# Reading replacements in a minibinder against a Vint domain-containing protein

The target is a Vint domain-containing protein.

Target sequence: MTVFYNAAGGCFYGECTVCLMNATTKLVKDVQPGDRVAPYGGMVRFVVKTKCPNRKAKMVIVENNLIITAWHPIRLSLQWIMPCSLVSSIHEVSCDYVYNFVLDQGHTILVNDVECVTLGQGVQEDVVRHSYYGSQRVVKDLERLDGEQNNGGIIEVSQGALVRSKKTGLVKGLQVQEILVQ

Starting binder sequence: MIFEYYEGFDYLKLIEDDNGEITVESSAKVLSVEKIKIGDNDYIIVVTDKIILIIKYYDDDTFRPYVFPR

Every structure and effect reported here comes from a computed prediction of the interface, not from measurement.

## Round 1

Q: Consider changing binder Arg64 to Val and Pro69 to Arg. Does this raise, lower, or preserve binding?

A: It lowers predicted binding, so the starting design remains the reference, the best so far. In the binder's last strand, Arg64 forms a salt bridge with target Glu178 and hydrogen bonds to target Gln175 and the backbone of Gly160 and Val176, while Pro69 only grazes the target. Valine's side chain cannot make those bonds, a plausible cause, but the variant cannot be placed reliably and neither replacement is tested alone.

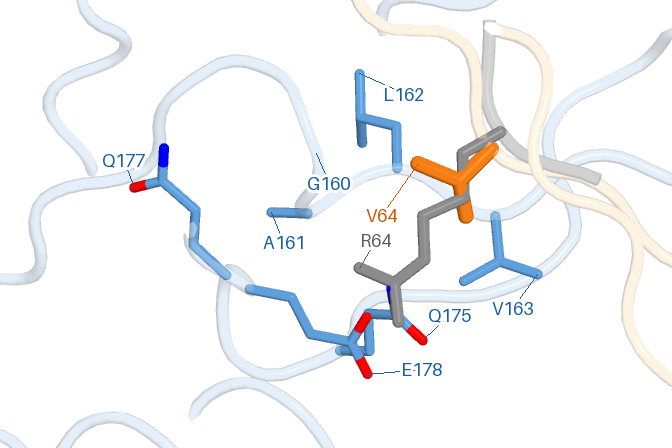
Binder Arg64 to Val near target Gly160, Gln175 and Glu178, with the old side chain gray, the new one orange and target residues blue. In every panel, a dashed line is a polar contact in that particular model; some don't hold up in repeat predictions, and the text doesn't count them.

## Round 2

Q: Does changing Tyr6 to Trp leave the binder's affinity intact?

A: Yes, predicted affinity is intact, and the reference stands. In the first strand, tyrosine rests against target Tyr5 and Trp71, whereas tryptophan meets target Phe4 and Trp71. Either ring appears to suit this aromatic patch.

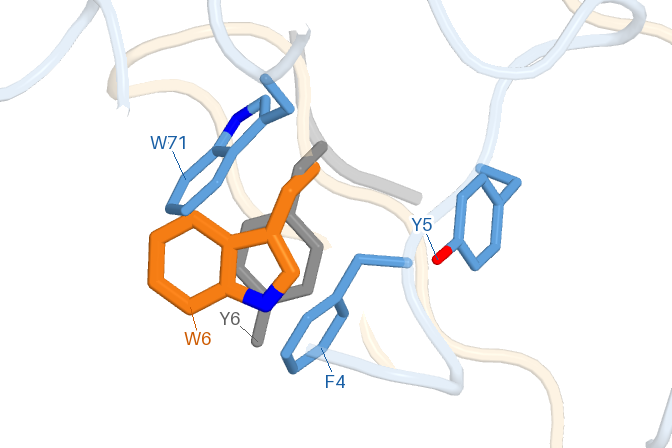
Binder Tyr6 to Trp beside target Phe4, Tyr5 and Trp71.

## Round 3

Q: Should changing binder Asp61 to Gln be avoided?

A: Yes, predicted binding drops sharply, and Asp61 stays. This last-strand residue shares a backbone hydrogen bond with target Lys166, while the variant has no dependable modelled position. Glutamine has the same backbone, so that bond alone does not explain the loss. Aspartate's charge or its influence on local shape may matter.

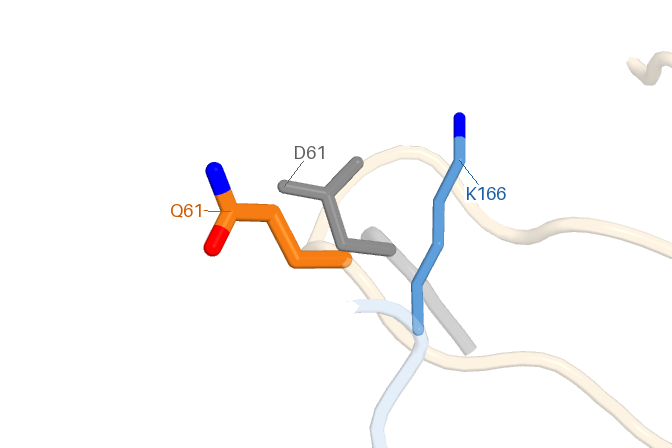
Binder Asp61 to Gln beside target Lys166.

## Round 4

Q: What's the binding verdict on changing binder Tyr43 to Val?

A: Indifferent: no real change is predicted, and the reference stands. Tyr43, in the fifth strand, hydrogen bonds to the backbone of target Leu180. The shorter valine makes no consistent contact, which suggests the bond is dispensable.

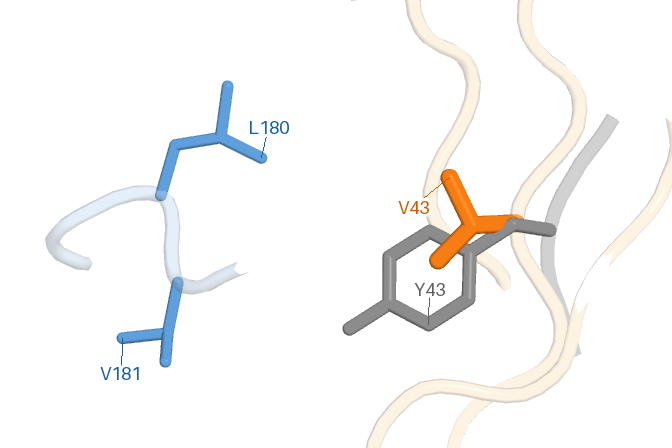
Binder Tyr43 to Val near target Leu180 and Val181.

## Round 5

Q: So if I change binder Asp61 to Trp, does binding go down?

A: Yes, it drops steeply in the prediction, and the replacement is discarded. The complex is too uncertain to show whether the backbone bond to target Lys166 survives. Both a polar amide and a bulky ring fare badly here, pointing to a need for something particular to aspartate.

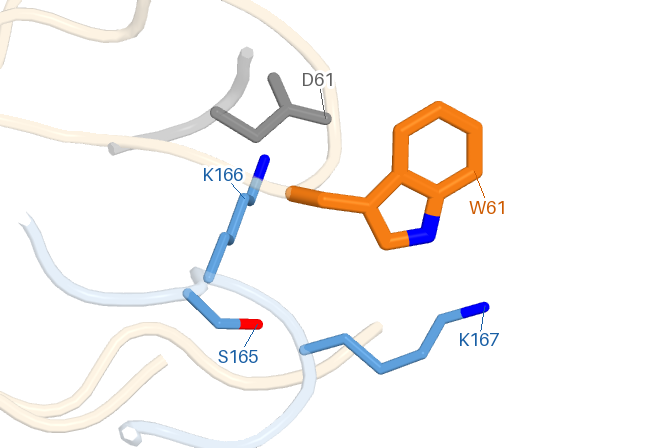
Binder Asp61 to Trp beside target Ser165, Lys166 and Lys167.

## Round 6

Q: Which direction does affinity move on changing binder Ile2 to Leu?

A: Nowhere; computed affinity stays put, as does the reference. These similarly sized hydrophobic residues both just brush target Gly169 from the first strand, so little seems to be at stake.

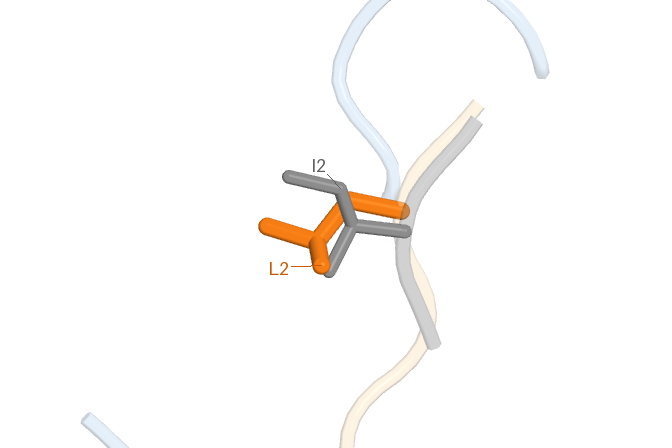
Binder Ile2 to Leu, with no target residue close enough to draw.

## Round 7

Q: Consider changing binder Thr23 to Asn. Does it raise, lower, or preserve binding?

A: It preserves predicted binding, and the reference is unchanged. Neither residue engages the target consistently from this third-strand position. Binder Tyr6 loses its packing against target Trp71, at no evident cost.

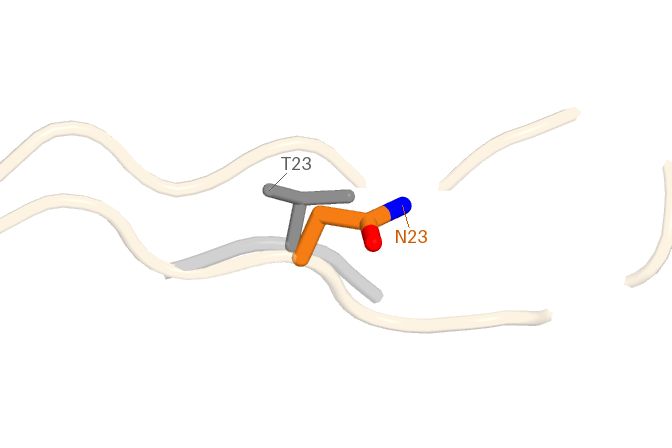
Binder Thr23 to Asn, with no target residue near enough to show.

## Round 8

Q: Does changing Glu7 to Asp leave the binder's affinity intact?

A: No, predicted affinity actually increases, and this variant becomes the reference. In a binder loop, glutamate merely lies against target Lys58. Aspartate forms a salt bridge with that lysine and touches target Ile90, while the backbone of binder Tyr6 gains a hydrogen bond to target Trp71. A side chain one carbon shorter probably places the same charge better.

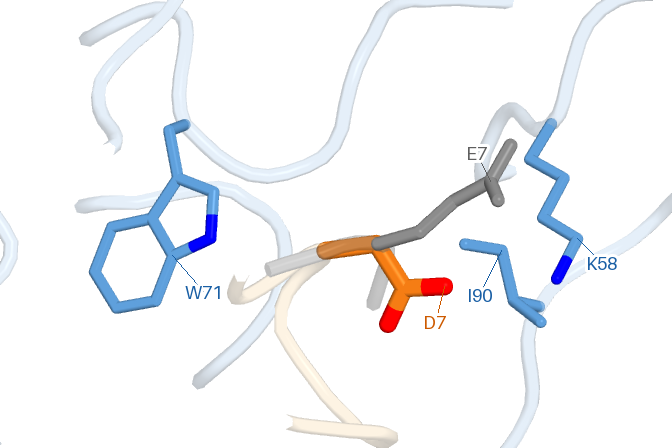
Binder Glu7 to Asp among target Lys58, Trp71 and Ile90.

## Round 9

Q: Should changing binder Phe9 to Leu be avoided?

A: Not necessarily; it's predicted to be neutral, though the reference keeps Phe9. This loop residue lies across target Val87, Ser88, Ser89 and Ile90, whereas leucine meets target Lys58 and Ile90. Binder Asp7 and Phe68 lose their packing against target Ile90 and Pro53 respectively, and binder Pro69 settles against target Asn54. The gains and losses may cancel.

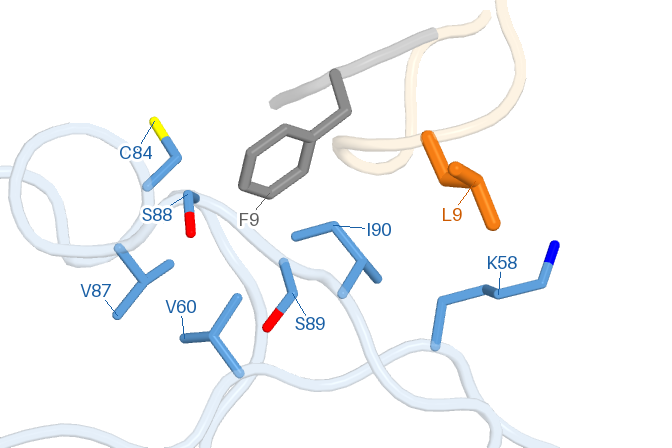
Binder Phe9 to Leu near target Lys58 and Val87 through Ile90.

## Round 10

Q: What's the binding verdict on changing binder Phe3 to Tyr and Tyr6 to Glu?

A: Indifferent: modelled binding hardly changes, and the pair is not adopted. Either ring at binder position 3 rests on target Arg164. Glutamate at position 6 trades target Met1 for Val3 but keeps both the packing and the backbone hydrogen bond with target Trp71, suggesting that position 6 does not require a ring.

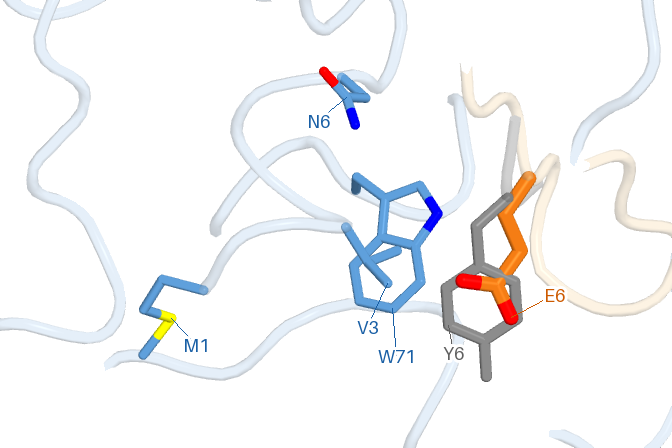
Binder Tyr6 to Glu near target Met1, Val3 and Trp71.

## Round 11

Q: So if I change binder Phe68 to Met, does binding go down?

A: Yes, predicted binding drops, so Phe68 stays. Its ring, in the last strand, sits against target Pro53 and Leu180, while methionine scarcely reaches Leu180. Binder Tyr66 also loses its hydrogen bond to the backbone of target Glu178. A broad, rigid ring likely covers this nonpolar surface better than a flexible chain.

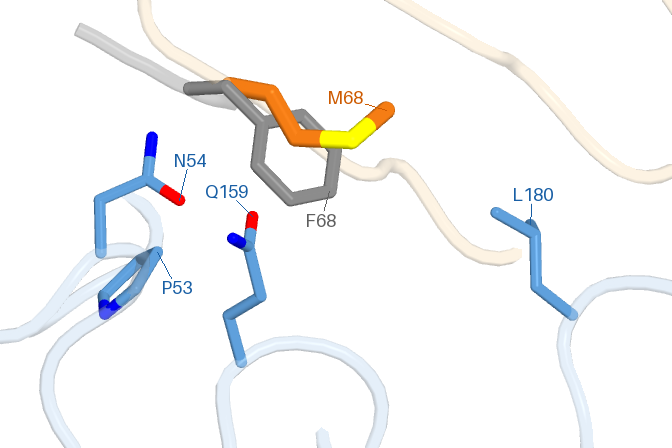
Binder Phe68 to Met near target Pro53 and Leu180.

## Round 12

Q: Which direction does affinity move on changing binder Phe3 to Tyr and Tyr57 to Leu?

A: Upward in the prediction, and both replacements join the reference. Binder position 3 still contacts target Arg164, and position 57, in the sixth strand, still contacts target Lys166.

The differences lie elsewhere. The backbones of binder Ile2 and Tyr58 gain hydrogen bonds to target Lys166, and binder Lys56 gains a salt bridge with target Glu178, although binder Phe68 slips off target Pro53. The smaller leucine may let the strands sit closer, but neither replacement is tested alone, so the credit belongs to the pair.

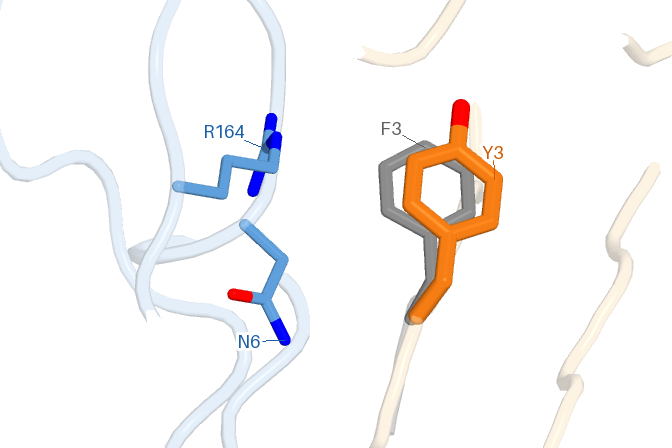
Binder Phe3 to Tyr beside target Asn6 and Arg164.

## Round 13

Q: Consider changing binder Tyr6 to Glu and Asp61 to Val. Does this raise, lower, or preserve binding?

A: It greatly lowers predicted binding, and the reference stands. The original residues use their backbones to hydrogen bond with target Trp71 and Lys166 respectively; the variant yields no trustworthy arrangement to compare. Valine is the likelier cause, since glutamate at position 6 is tolerated in round 10 and the other Asp61 replacements fare badly alone.

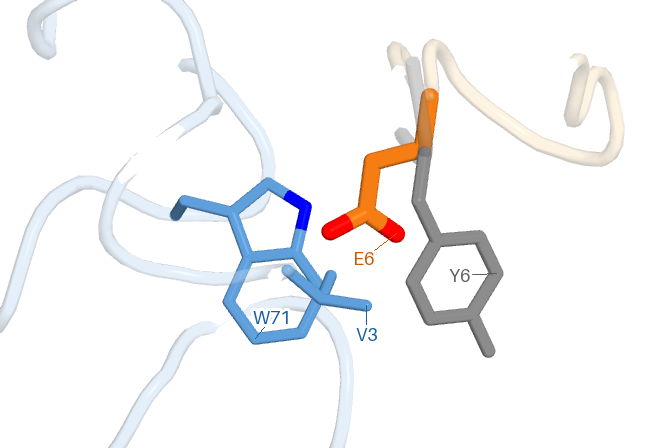
Binder Tyr6 to Glu, laid onto the reference's pose, near target Val3 and Trp71.

## Round 14

Q: Does changing Asp7 to Ile and Ile54 to Leu leave the binder's affinity intact?

A: No, predicted affinity falls a long way, and neither is kept. Isoleucine at position 7 touches target Tyr5 and Lys58 but has no charge for the salt bridge. In the sixth strand, Leu54 only skims target Leu180, where Ile54 packs against it.

Binder Tyr6 also loses its backbone bond to target Trp71, and binder Tyr43 its packing with target Leu180 and Val181, though binder Phe9 picks up target Cys84. Two patches seem to loosen at once, so the blame cannot be apportioned.

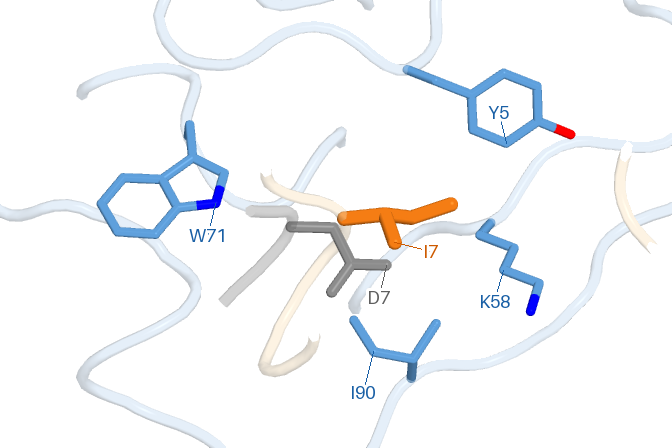
Binder Asp7 to Ile among target Tyr5, Lys58, Trp71 and Ile90.

## Round 15

Q: Should changing binder Pro65 to Ala be avoided?

A: No, it boosts predicted binding and enters the reference. Proline, in the last strand, leans on target Arg164, while alanine only brushes target Gln159 and Arg164. Binder Phe68 regains target Pro53, but binder Ile38 loses its packing with target Val181, and binder Lys56 loses hydrogen bonds to the backbone of target Ile179 and Leu180.

These contacts do not readily explain the gain. Removing proline's constraining ring may allow a more regular strand.

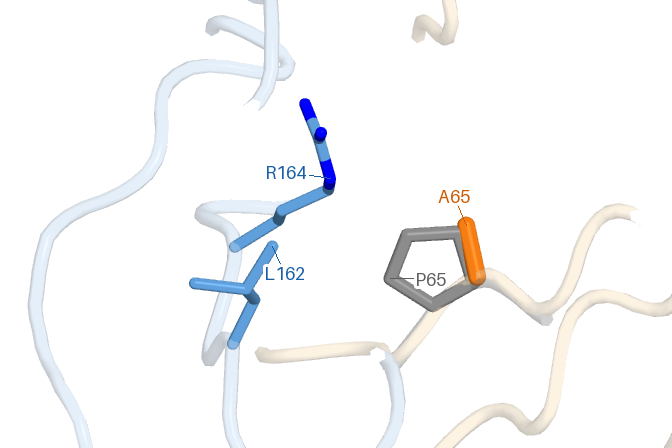
Binder Pro65 to Ala near target Leu162 and Arg164.

## Round 16

Q: What's the binding verdict on changing binder Ile38 to Val?

A: Indifferent: no real change is computed, and Ile38 stays. From the fourth strand it just reaches target Val181, while valine makes no lasting contact. Binder Phe68 again loses target Pro53, so both contacts appear to matter little.

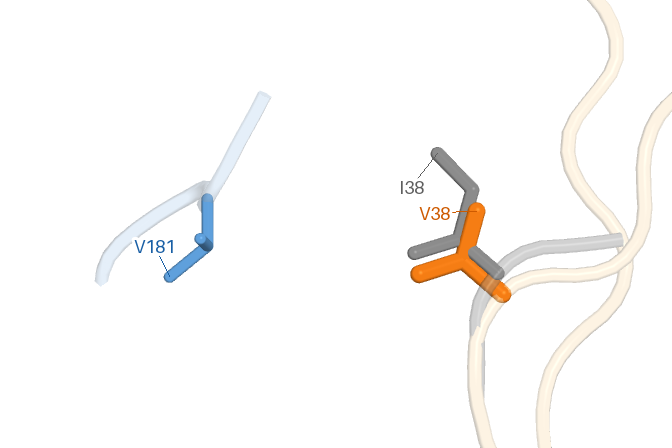
Binder Ile38 to Val near target Val181.

## The resulting design

The overall best is the reference from round 15, which carries Phe3 to Tyr, Glu7 to Asp, Tyr57 to Leu and Pro65 to Ala. It is predicted to bind far better than the start, with a confidently modelled interface.

Final binder sequence: MIYEYYDGFDYLKLIEDDNGEITVESSAKVLSVEKIKIGDNDYIIVVTDKIILIIKLYDDDTFRAYVFPR

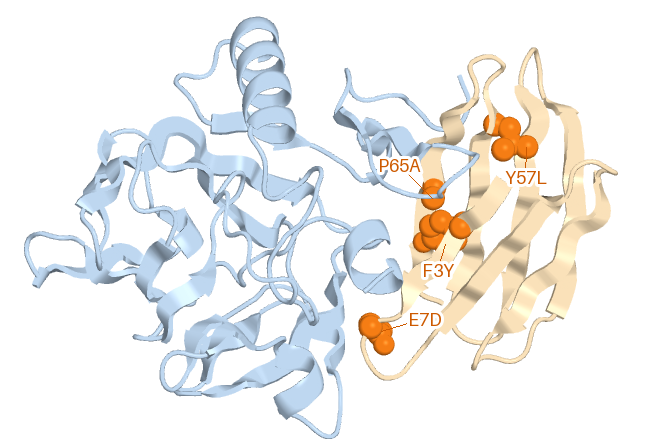
The whole final complex, with the target pale blue, the binder pale orange and side chains that differ from the start as orange spheres.

## What this target wants from a binder

The predictions favor a binder strand that pairs with the target backbone, with binder Asp61 and Phe63 bonding to target Lys166 and Arg164 respectively. Along that strand they prefer aspartate at 61, alanine over proline at 65, and an aromatic ring at 68 against target Leu180. Arginine at 64, facing target Glu178, is probably worth keeping.

Nearby, binder Tyr3 and Leu57 are favored as a pair against target Arg164 and Lys166. In the binder loop, a short acidic side chain at 7 suits target Lys58. Binder positions 2, 6, 9, 23, 38 and 43 tolerate the replacements tried without a predicted gain.

The predictions argue most consistently against replacing binder Asp61. They also disfavor Phe68 to Met, Arg64 to Val with Pro69 to Arg, and, strongly, Asp7 to Ile with Ile54 to Leu.